The target is a VOC domain-containing protein from Acidithiobacillus thiooxidans, or possibly one domain of it, and the binder is a nanobody of 125 residues.

Target sequence: MAGNEVLGLSFASLEVRDLEKSKTFFENILGFQVAPIARPNAVVMQTEENLGAFALRWMPDLATSASIKNCGIAIWFRCKDVDALEHSVREAGAIVVSPAQDGPFGRMVVIREPDGRNITFHSA

Starting nanobody: QVQLQESGGGTVQPGGSLKLSCSAAPEYTSKILQMGWFRQAPGQEREFVAGIFLDSGVTYYADSVKGRFTISRDNAMNAVYLQMNSVKAEDTAVYYCAAREKSKKRTLAGKYKYWGQGTQVTVSS

The predicted pose of the binder on its target:
């Protein structure tokens, strides 16, 4: 491997206004796990398959949800059962932006996370 | 089996306030992930109103009640409350308390498995 090649996306952080609210959402509604990594002002989220790890990083100075909504980055996660995830989101009282439906990348659902971003889960 | 006991329903004028209560037996509180309120008007499907995660205290509200209703908990009394302020005619419904258990699988939360009998709220002039 040449020493100057980009190898891929390594890690992402999601800046959040309320760390406990976001942790509850991803852990208890969406089924992510909290990784056993102690970090100040952050929680690392992972799956049982250890795929798609990312961090929730506390940023209390975020003034408006509208600015976060328009951050220009769209996040897509793979999901074994999109319909079950939609049901969990609705049962918890969280927002389903676009109901589960078939698309070119498998079955897809769009949900709203606590800071106002839309996240897509898909089966492909 | 979790037993849920509701109280506080009744008649209230538009713009008024009402407080609903729901309690669970103490031996089941450690198994409950989320408690919530649903409502059903005649001829309508049952709809989510508000919910609270018991361990974290995190709350969720339907858009139609945000800013008017507040859900809260009293862990010492094993109870949750729904404070209904600025009520409207469209809030008329039977209100049901419900609870979801913690999932053993850790992938997705369980269904709302336990339900109260319902308490009528009527908003009328």
């Amino acid at each position: 491997m040449a020493g100057n090649e980009v190898l891929g996306l390594s890690f992402a952080s999601l800046e959040v206004r309320d760390l406990e609210k976001s942790k509850t959402f991803f852990e208890n509604i969406l089924g992510f796990q909290v990784a056993p990594i102690a970090r100040p002002n952050a929680v690392v989220m992972q799956t049982e398959e250890n795929l798609g790890a990312f961090a929730l990083r506390w940023m209390p100075d975020l003034a408006t949800s509208a600015s976060i909504k328009n951050c220009g980055i769209a996040i897509w996660f793979r999901c074994k059962d999109v319909d079950a995830l939609e049901h969990s989101v609705r049962e918890a009282g969280a927002i389903v932006v676009s109901p589960a439906q078939d698309g070119p990348f498998g079955r897809m659902v769009v949900i709203r996370e606590p800071d106002g971003r839309n996240i897509t889960f898909h089966s492909a | 089996q979790v037993q849920l006991q509701e109280s506080g329903g009744g008649t209230v004028q538009p713009g008024g306030s009402l407080k609903l209560s729901c309690s669970a037996a103490p031996e089941y509180t450690s198994k409950i992930l989320q408690m919530g309120w649903f409502r059903q008007a005649p001829g309508q499907e049952r709809e989510f109103v508000a919910g609270i995660f018991l361990d974290s205290g995190v709350t969720y509200y339907a858009d139609s009640v945000k800013g008017r209703f507040t859900i809260s908990r009293d862990n010492a009394m094993n109870a949750v409350y729904l404070q209904m302020n600025s009520v409207k005619a469209e809030d008329t419904a039977v209100y049901y308390c419900a609870a979801r258990e913690k999932s053993k699988k850790r992938t997705l939360a369980g269904k709302y498995k336990y339900w109260g009998q319902g308490t009528q709220v009527t908003v009328s002039s």

The site spans two helical stretches of the target, E20 to I29 and A84 to A92, and the loop residues following each, G31 to Q33 and G93 to A94. Numbering runs sequentially along each chain and follows no antibody scheme. All structures and effects on binding described here were computed from predictions of the interface, and none was measured. Each candidate was made from the best design so far and compared with it.

## Candidate 1: K105T

The change K105T shortened a CDR3 lysine that only grazed the target's E48. Predicted binding was reduced, and the starting design was kept. The model could not place the variant reliably. Lost positive charge may have mattered, but so faint a contact explains little.

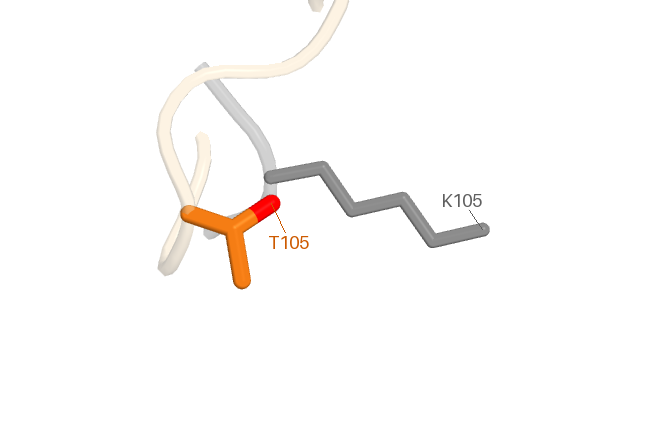
K105T in close-up, with no target residue near enough to draw; throughout the close-ups, old side chains are gray, new ones orange and target residues blue. Only one of the repeated predictions is pictured each time, with dashes for its possible hydrogen bonds; the text counts only contacts that most of the models share.

## Candidate 2: F53L + S56D

Both changes lay in CDR2, where F53 rested against the target's T24, N28 and I29, and S56 touched its E20 and hydrogen-bonded to T24. Predicted binding fell sharply, and the pair was dropped. No dependable pose emerged. Losing the ring could have loosened the fit, and an aspartate near E20 could have been repelled, but this candidate did not separate the two.

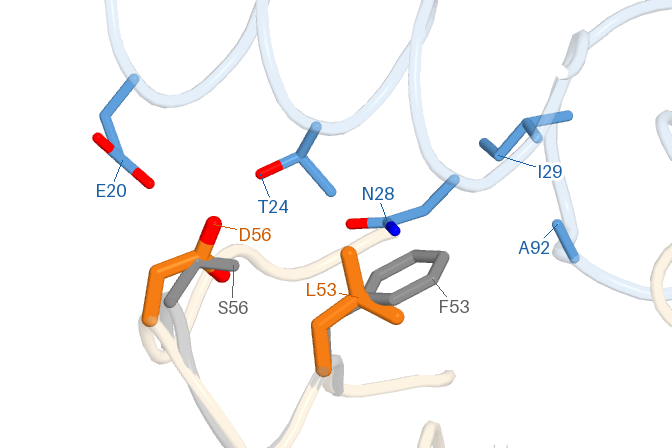
F53L + S56D overlaid on the earlier pose, with target residues E20, T24, N28, I29 and A92.

## Candidate 3: F53D

Here aspartate replaced the phenylalanine lying across the target's T24, N28 and I29. The result was a large reduction in predicted binding, so F53 stayed. The variant's position on the target was uncertain. A short, charged side chain probably covered this helix face poorly and would be costly to shield from water.

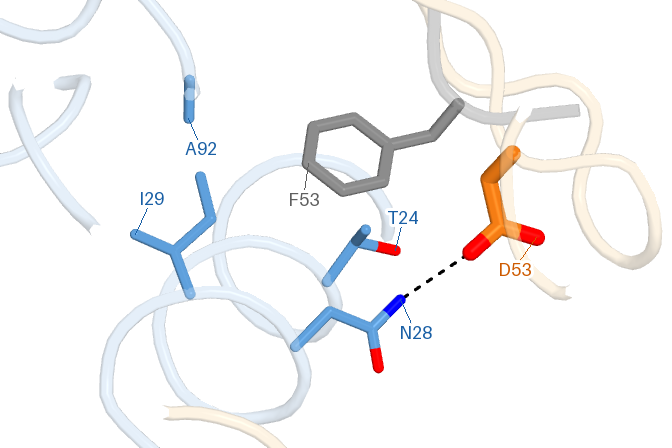
F53D beside target residues T24, N28, I29 and A92.

## Candidate 4: F53V

Valine, small and hydrophobic, took the place of the same ring over the target's T24, N28 and I29. Predicted binding was greatly reduced, and the change was discarded. With no trustworthy complex to inspect, my inference is that valine lacked the reach to span those residues.

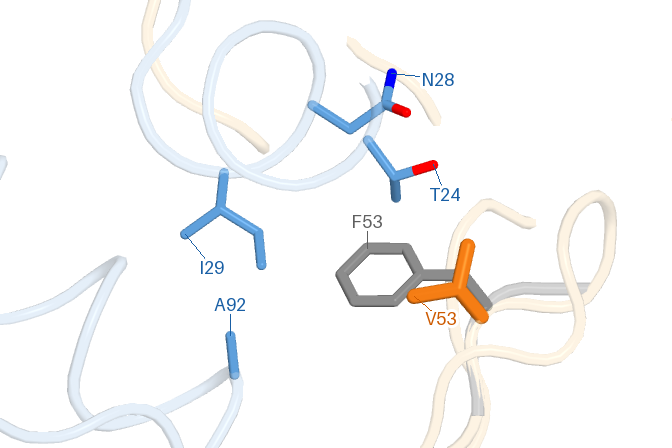
F53V with the target's T24, N28, I29 and A92.

## Candidate 5: F53N

This change offered a neutral amide to the target's T24, N28 and I29 in place of the phenyl ring. Predicted binding dropped steeply, leaving the starting design ahead. The model found no convincing placement. Asparagine could in principle hydrogen-bond to T24 or N28, but that apparently could not make up for a broad nonpolar surface.

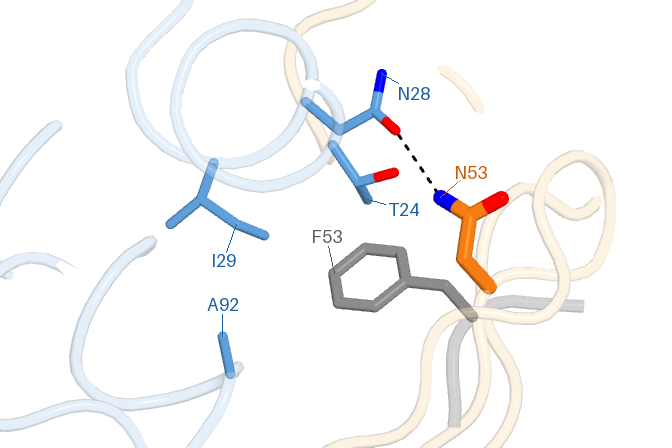
F53N near target residues T24, N28, I29 and A92.

## Candidate 6: V58Q

The binder's V58, also in CDR2, sat against the target's K21 and T24 and became glutamine. Predicted binding was much reduced, and valine was retained. The arrangement of the complex was left in doubt. Lysine and threonine both have nonpolar carbon to lean on, which probably suited compact valine better than a longer, polar side chain.

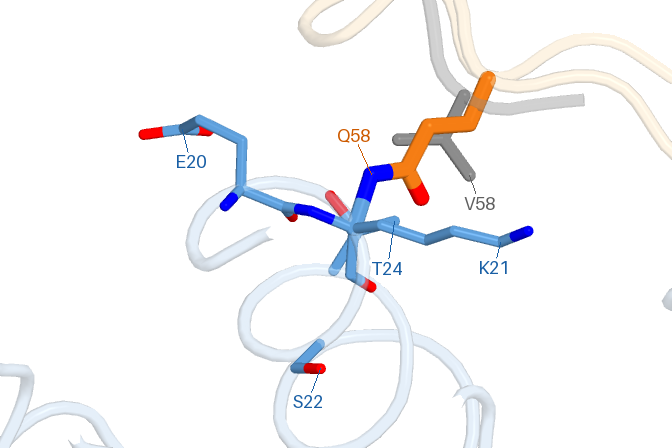
V58Q among target residues E20, K21, S22 and T24.

## Candidate 7: V58H + R106L

Histidine replaced the valine next to the target's K21 and T24, while leucine replaced a CDR3 arginine with no consistent target contact. Together they reduced predicted binding substantially, and neither was kept. No reliable pose was found. Histidine, like glutamine, is larger and more polar than valine and may have fitted badly, though R106L could also have contributed.

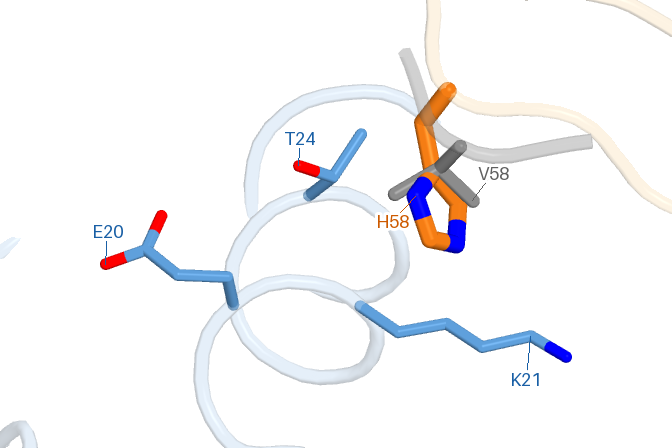
V58H with the target's E20, K21 and T24.

## Candidate 8: Q34R + R106K

In CDR1, Q34 hydrogen-bonded to the backbone of the target's A92, whereas the binder's R106 had no regular partner. Predicted binding was far lower with this pair, which was set aside. The model did not settle on a complex. R106K preserved the charge, so I suspect the long, charged arginine near A92, but neither change was tested alone.

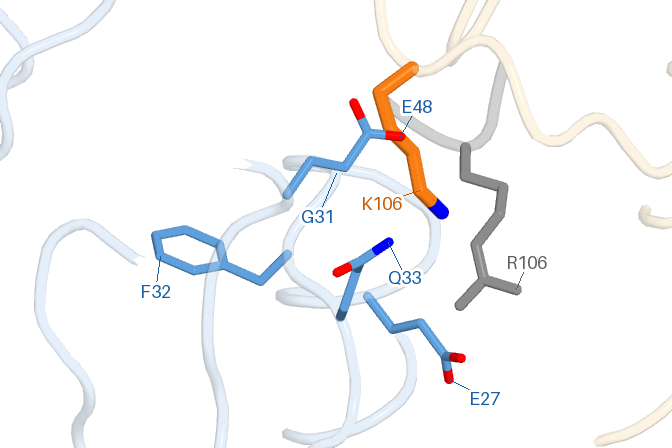
R106K with target residues E27, G31, F32, Q33 and E48.

## Candidate 9: L33R + R100S

The binder's L33, in CDR1, leaned on the target's N28, and its R100, in CDR3, lay against the acidic E91. Changing both brought a large loss of predicted binding, and the starting design stood. The variant could not be positioned with confidence. Putting charge into a nonpolar contact and removing it from beside a glutamate were both plausible causes.

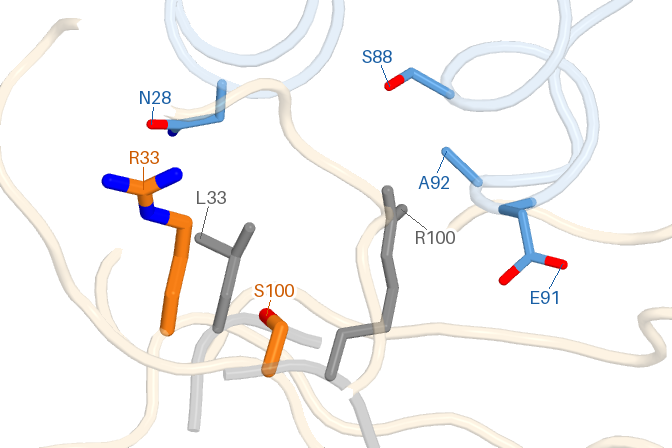
L33R + R100S with the target's N28, S88, E91 and A92.

## Candidate 10: Y60E

Glutamate replaced a CDR2 tyrosine that covered the target's I29, G93 and A94. Predicted binding was strongly reduced, so tyrosine remained. No credible pose resulted. These target residues form a largely nonpolar patch, likely a good seat for a flat ring and a poor one for a carboxylate.

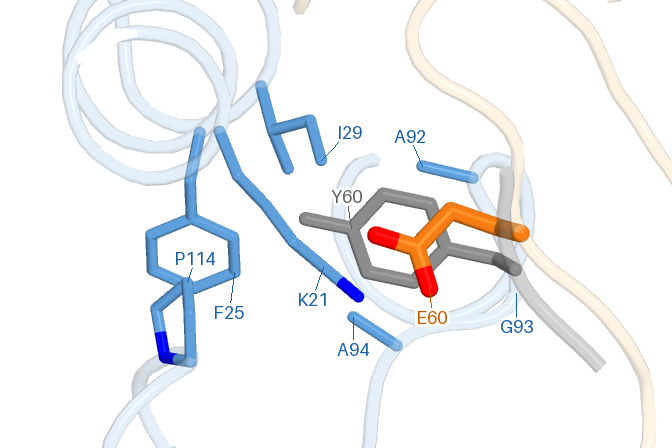
Y60E facing target residues that include F25, I29, G93 and A94.

## Candidate 11: F53L

Leucine now replaced the ring over the target's T24, N28 and I29 with the binder's S56 left intact. Predicted binding fell a long way, and the change was rejected. The placement was again unreliable. F53L therefore caused a large loss without S56D, suggesting that this spot needed phenylalanine's size or flatness as well as its hydrophobicity.

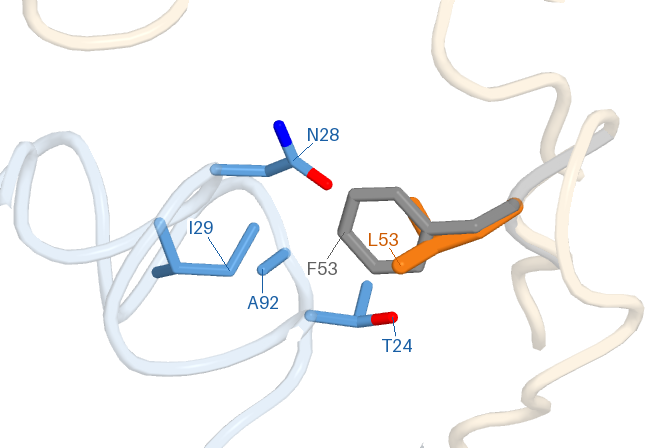
F53L with target residues T24, N28, I29 and A92.

## Candidate 12: Q34Y

Tyrosine replaced the glutamine that hydrogen-bonded to the backbone of the target's A92. Predicted binding was improved, and this became the best design so far.

Y34 preserved the hydrogen bond and also pressed against A92, probably helping by combining a polar tip with a ring that could cover the alanine. CDR3 gained backbone hydrogen bonds too, from the binder's R106 and L108 to the target's N28 and from G110 to the target's H87, so some benefit may have been indirect.

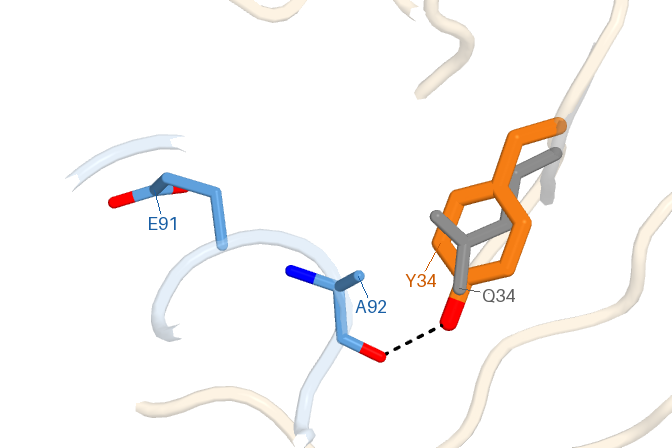
Q34Y beside the target's E91 and A92.

## Candidate 13: Y34Q + R100Q

This candidate returned Y34, with its hydrogen bond and nonpolar contact at the target's A92, to glutamine. It also neutralized the binder's R100, which now only brushed the target's S88, E91 and A92. Predicted binding was heavily reduced, and the Q34Y design was retained. The pose became uncertain. Giving up the tyrosine presumably cost something, and lost charge near E91 may have added to it.

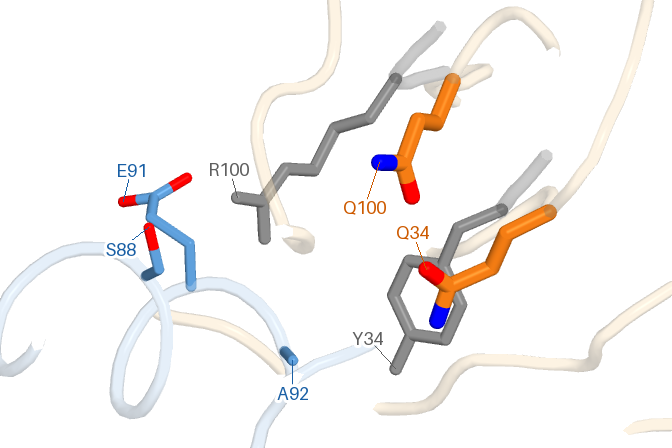
Y34Q + R100Q with target residues S88, E91 and A92.

## Candidate 14: F53Q + L108Q

Glutamine replaced both the ring against the target's T24, N28 and I29 and a CDR3 leucine whose backbone hydrogen-bonded to that of N28. A large drop in predicted binding followed, and neither change survived. There was no dependable complex. The earlier results at position 53 suggest that losing the ring was enough, so little can be concluded about L108Q.

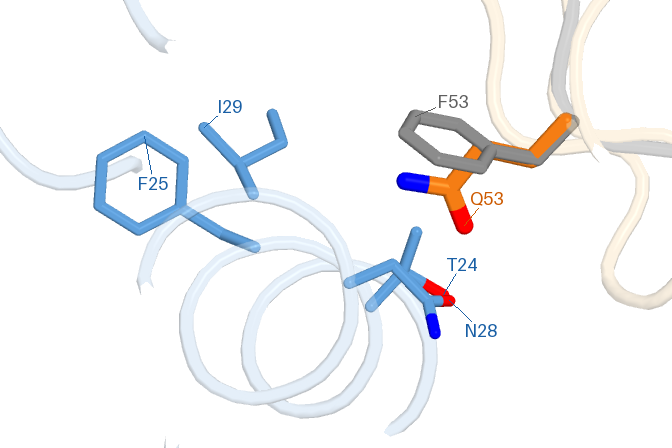
F53Q superposed on the earlier pose, with the target's T24, F25, N28 and I29.

## Candidate 15: F53M

Methionine, long and nonpolar, was put in place of the phenylalanine contacting the target's T24, N28 and I29. Predicted binding was reduced by a wide margin, and the Q34Y design held. The model could not locate the binder with any certainty. A flexible chain apparently could not stand in for a rigid aromatic face.

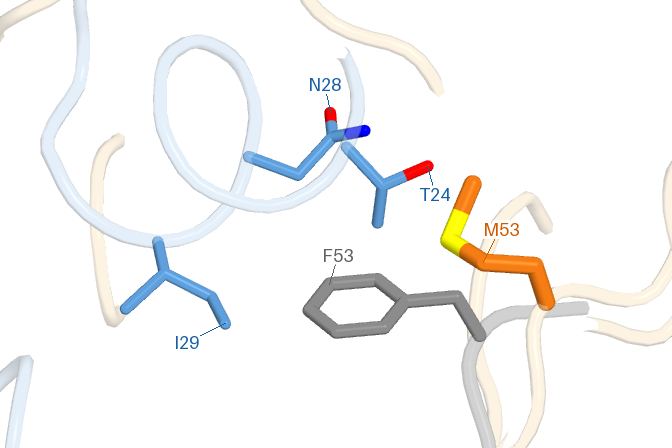
F53M against target residues T24, N28 and I29.

## Candidate 16: K105R + K111F

Both changes replaced CDR3 lysines. In the best design so far, K105 formed a salt bridge with the target's E48, while K111 made no lasting contact. Predicted binding was greatly improved, and both changes were carried forward.

F111 lay against the target's S88, E91 and A92, whereas R105 had no consistent partner. The pose shifted, bringing the binder's L108 onto the target's A84. The backbone hydrogen bonds from R106 and L108 to the target's N28 disappeared, as did the contact of T107 with the target's G31. A new ring covering the second helix is the likeliest explanation for the gain, but without either single change, the credit belongs to the pair.

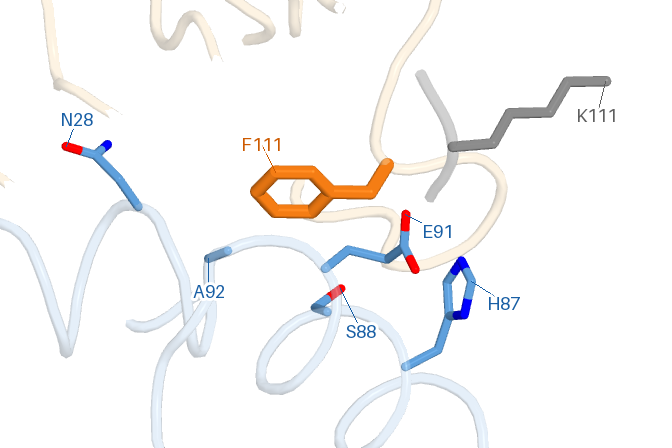
K111F with the target's N28, H87, S88, E91 and A92.

## Candidate 17: Y34E + Y112F

The binder's Y34 touched the target's A92, and Y112 in CDR3 touched its E91, each also hydrogen-bonding to its partner's backbone. Predicted binding was sharply reduced, and the pair was not kept. No reliable pose remained. Glutamate removed a ring and brought negative charge near E91, while phenylalanine lacked tyrosine's hydrogen-bonding hydroxyl; either could have been responsible.

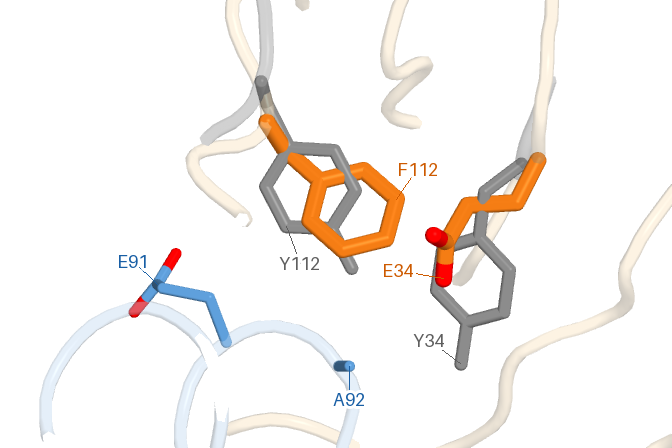
Y34E + Y112F laid over the earlier pose, with target residues E91 and A92.

## Candidate 18: L108Y

Tyrosine replaced the leucine that nestled against the target's A84 and L85 and made a backbone hydrogen bond to its S88. Predicted binding was essentially unchanged, so leucine stayed. Y108 only skimmed the target's D81, H87 and S88. Those lighter contacts do not explain the even result, though they suggest that the interface did not depend heavily on this side chain.

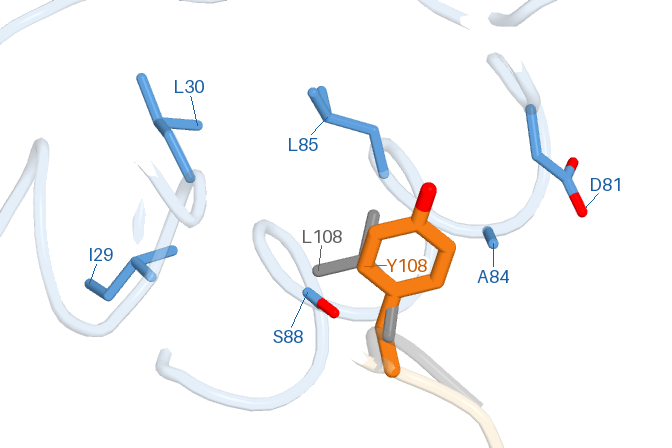
L108Y among target residues including D81, A84, L85 and S88.

## The final design and what the target wants

The best design overall was candidate 16, carrying Q34Y + K105R + K111F. Its predicted binding was greatly improved over the start, and its interface was modelled with moderate confidence.

Final nanobody: QVQLQESGGGTVQPGGSLKLSCSAAPEYTSKILYMGWFRQAPGQEREFVAGIFLDSGVTYYADSVKGRFTISRDNAMNAVYLQMNSVKAEDTAVYYCAAREKSKRRTLAGFYKYWGQGTQVTVSS

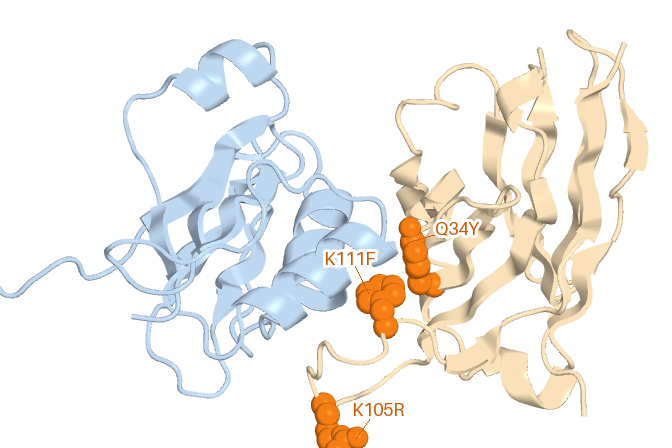
The whole final complex, with the target pale blue, the binder pale orange and side chains that differ from the start as orange spheres.

On the first helix and the neighboring loop patch, the predictions favored keeping CDR2 as it began: phenylalanine at 53 over the target's T24, N28 and I29, compact valine at 58 against K21 and T24, and tyrosine at 60 over I29, G93 and A94. Position 53 had the strongest evidence, since polar and aliphatic replacements alike lost heavily, although no other aromatic was tried.

Around the end of the second helix, the predictions favored aromatic side chains. The binder's Y34 and Y112 combined surface contact with hydrogen bonds to the backbone of the target's A92 and E91, and F111, introduced alongside R105, covered the target's S88, E91 and A92. Framework residues F38 and F48 added rings on the same stretch, though neither was varied. Position 108 accepted leucine or tyrosine.

The predictions argued against removing the rings at 53 and 60, putting larger polar residues at 58 and, less certainly, placing charge at 34. Overall they favored broad aromatic cover of the target's helix faces and small loop residues, with tyrosine where a backbone hydrogen bond was within reach.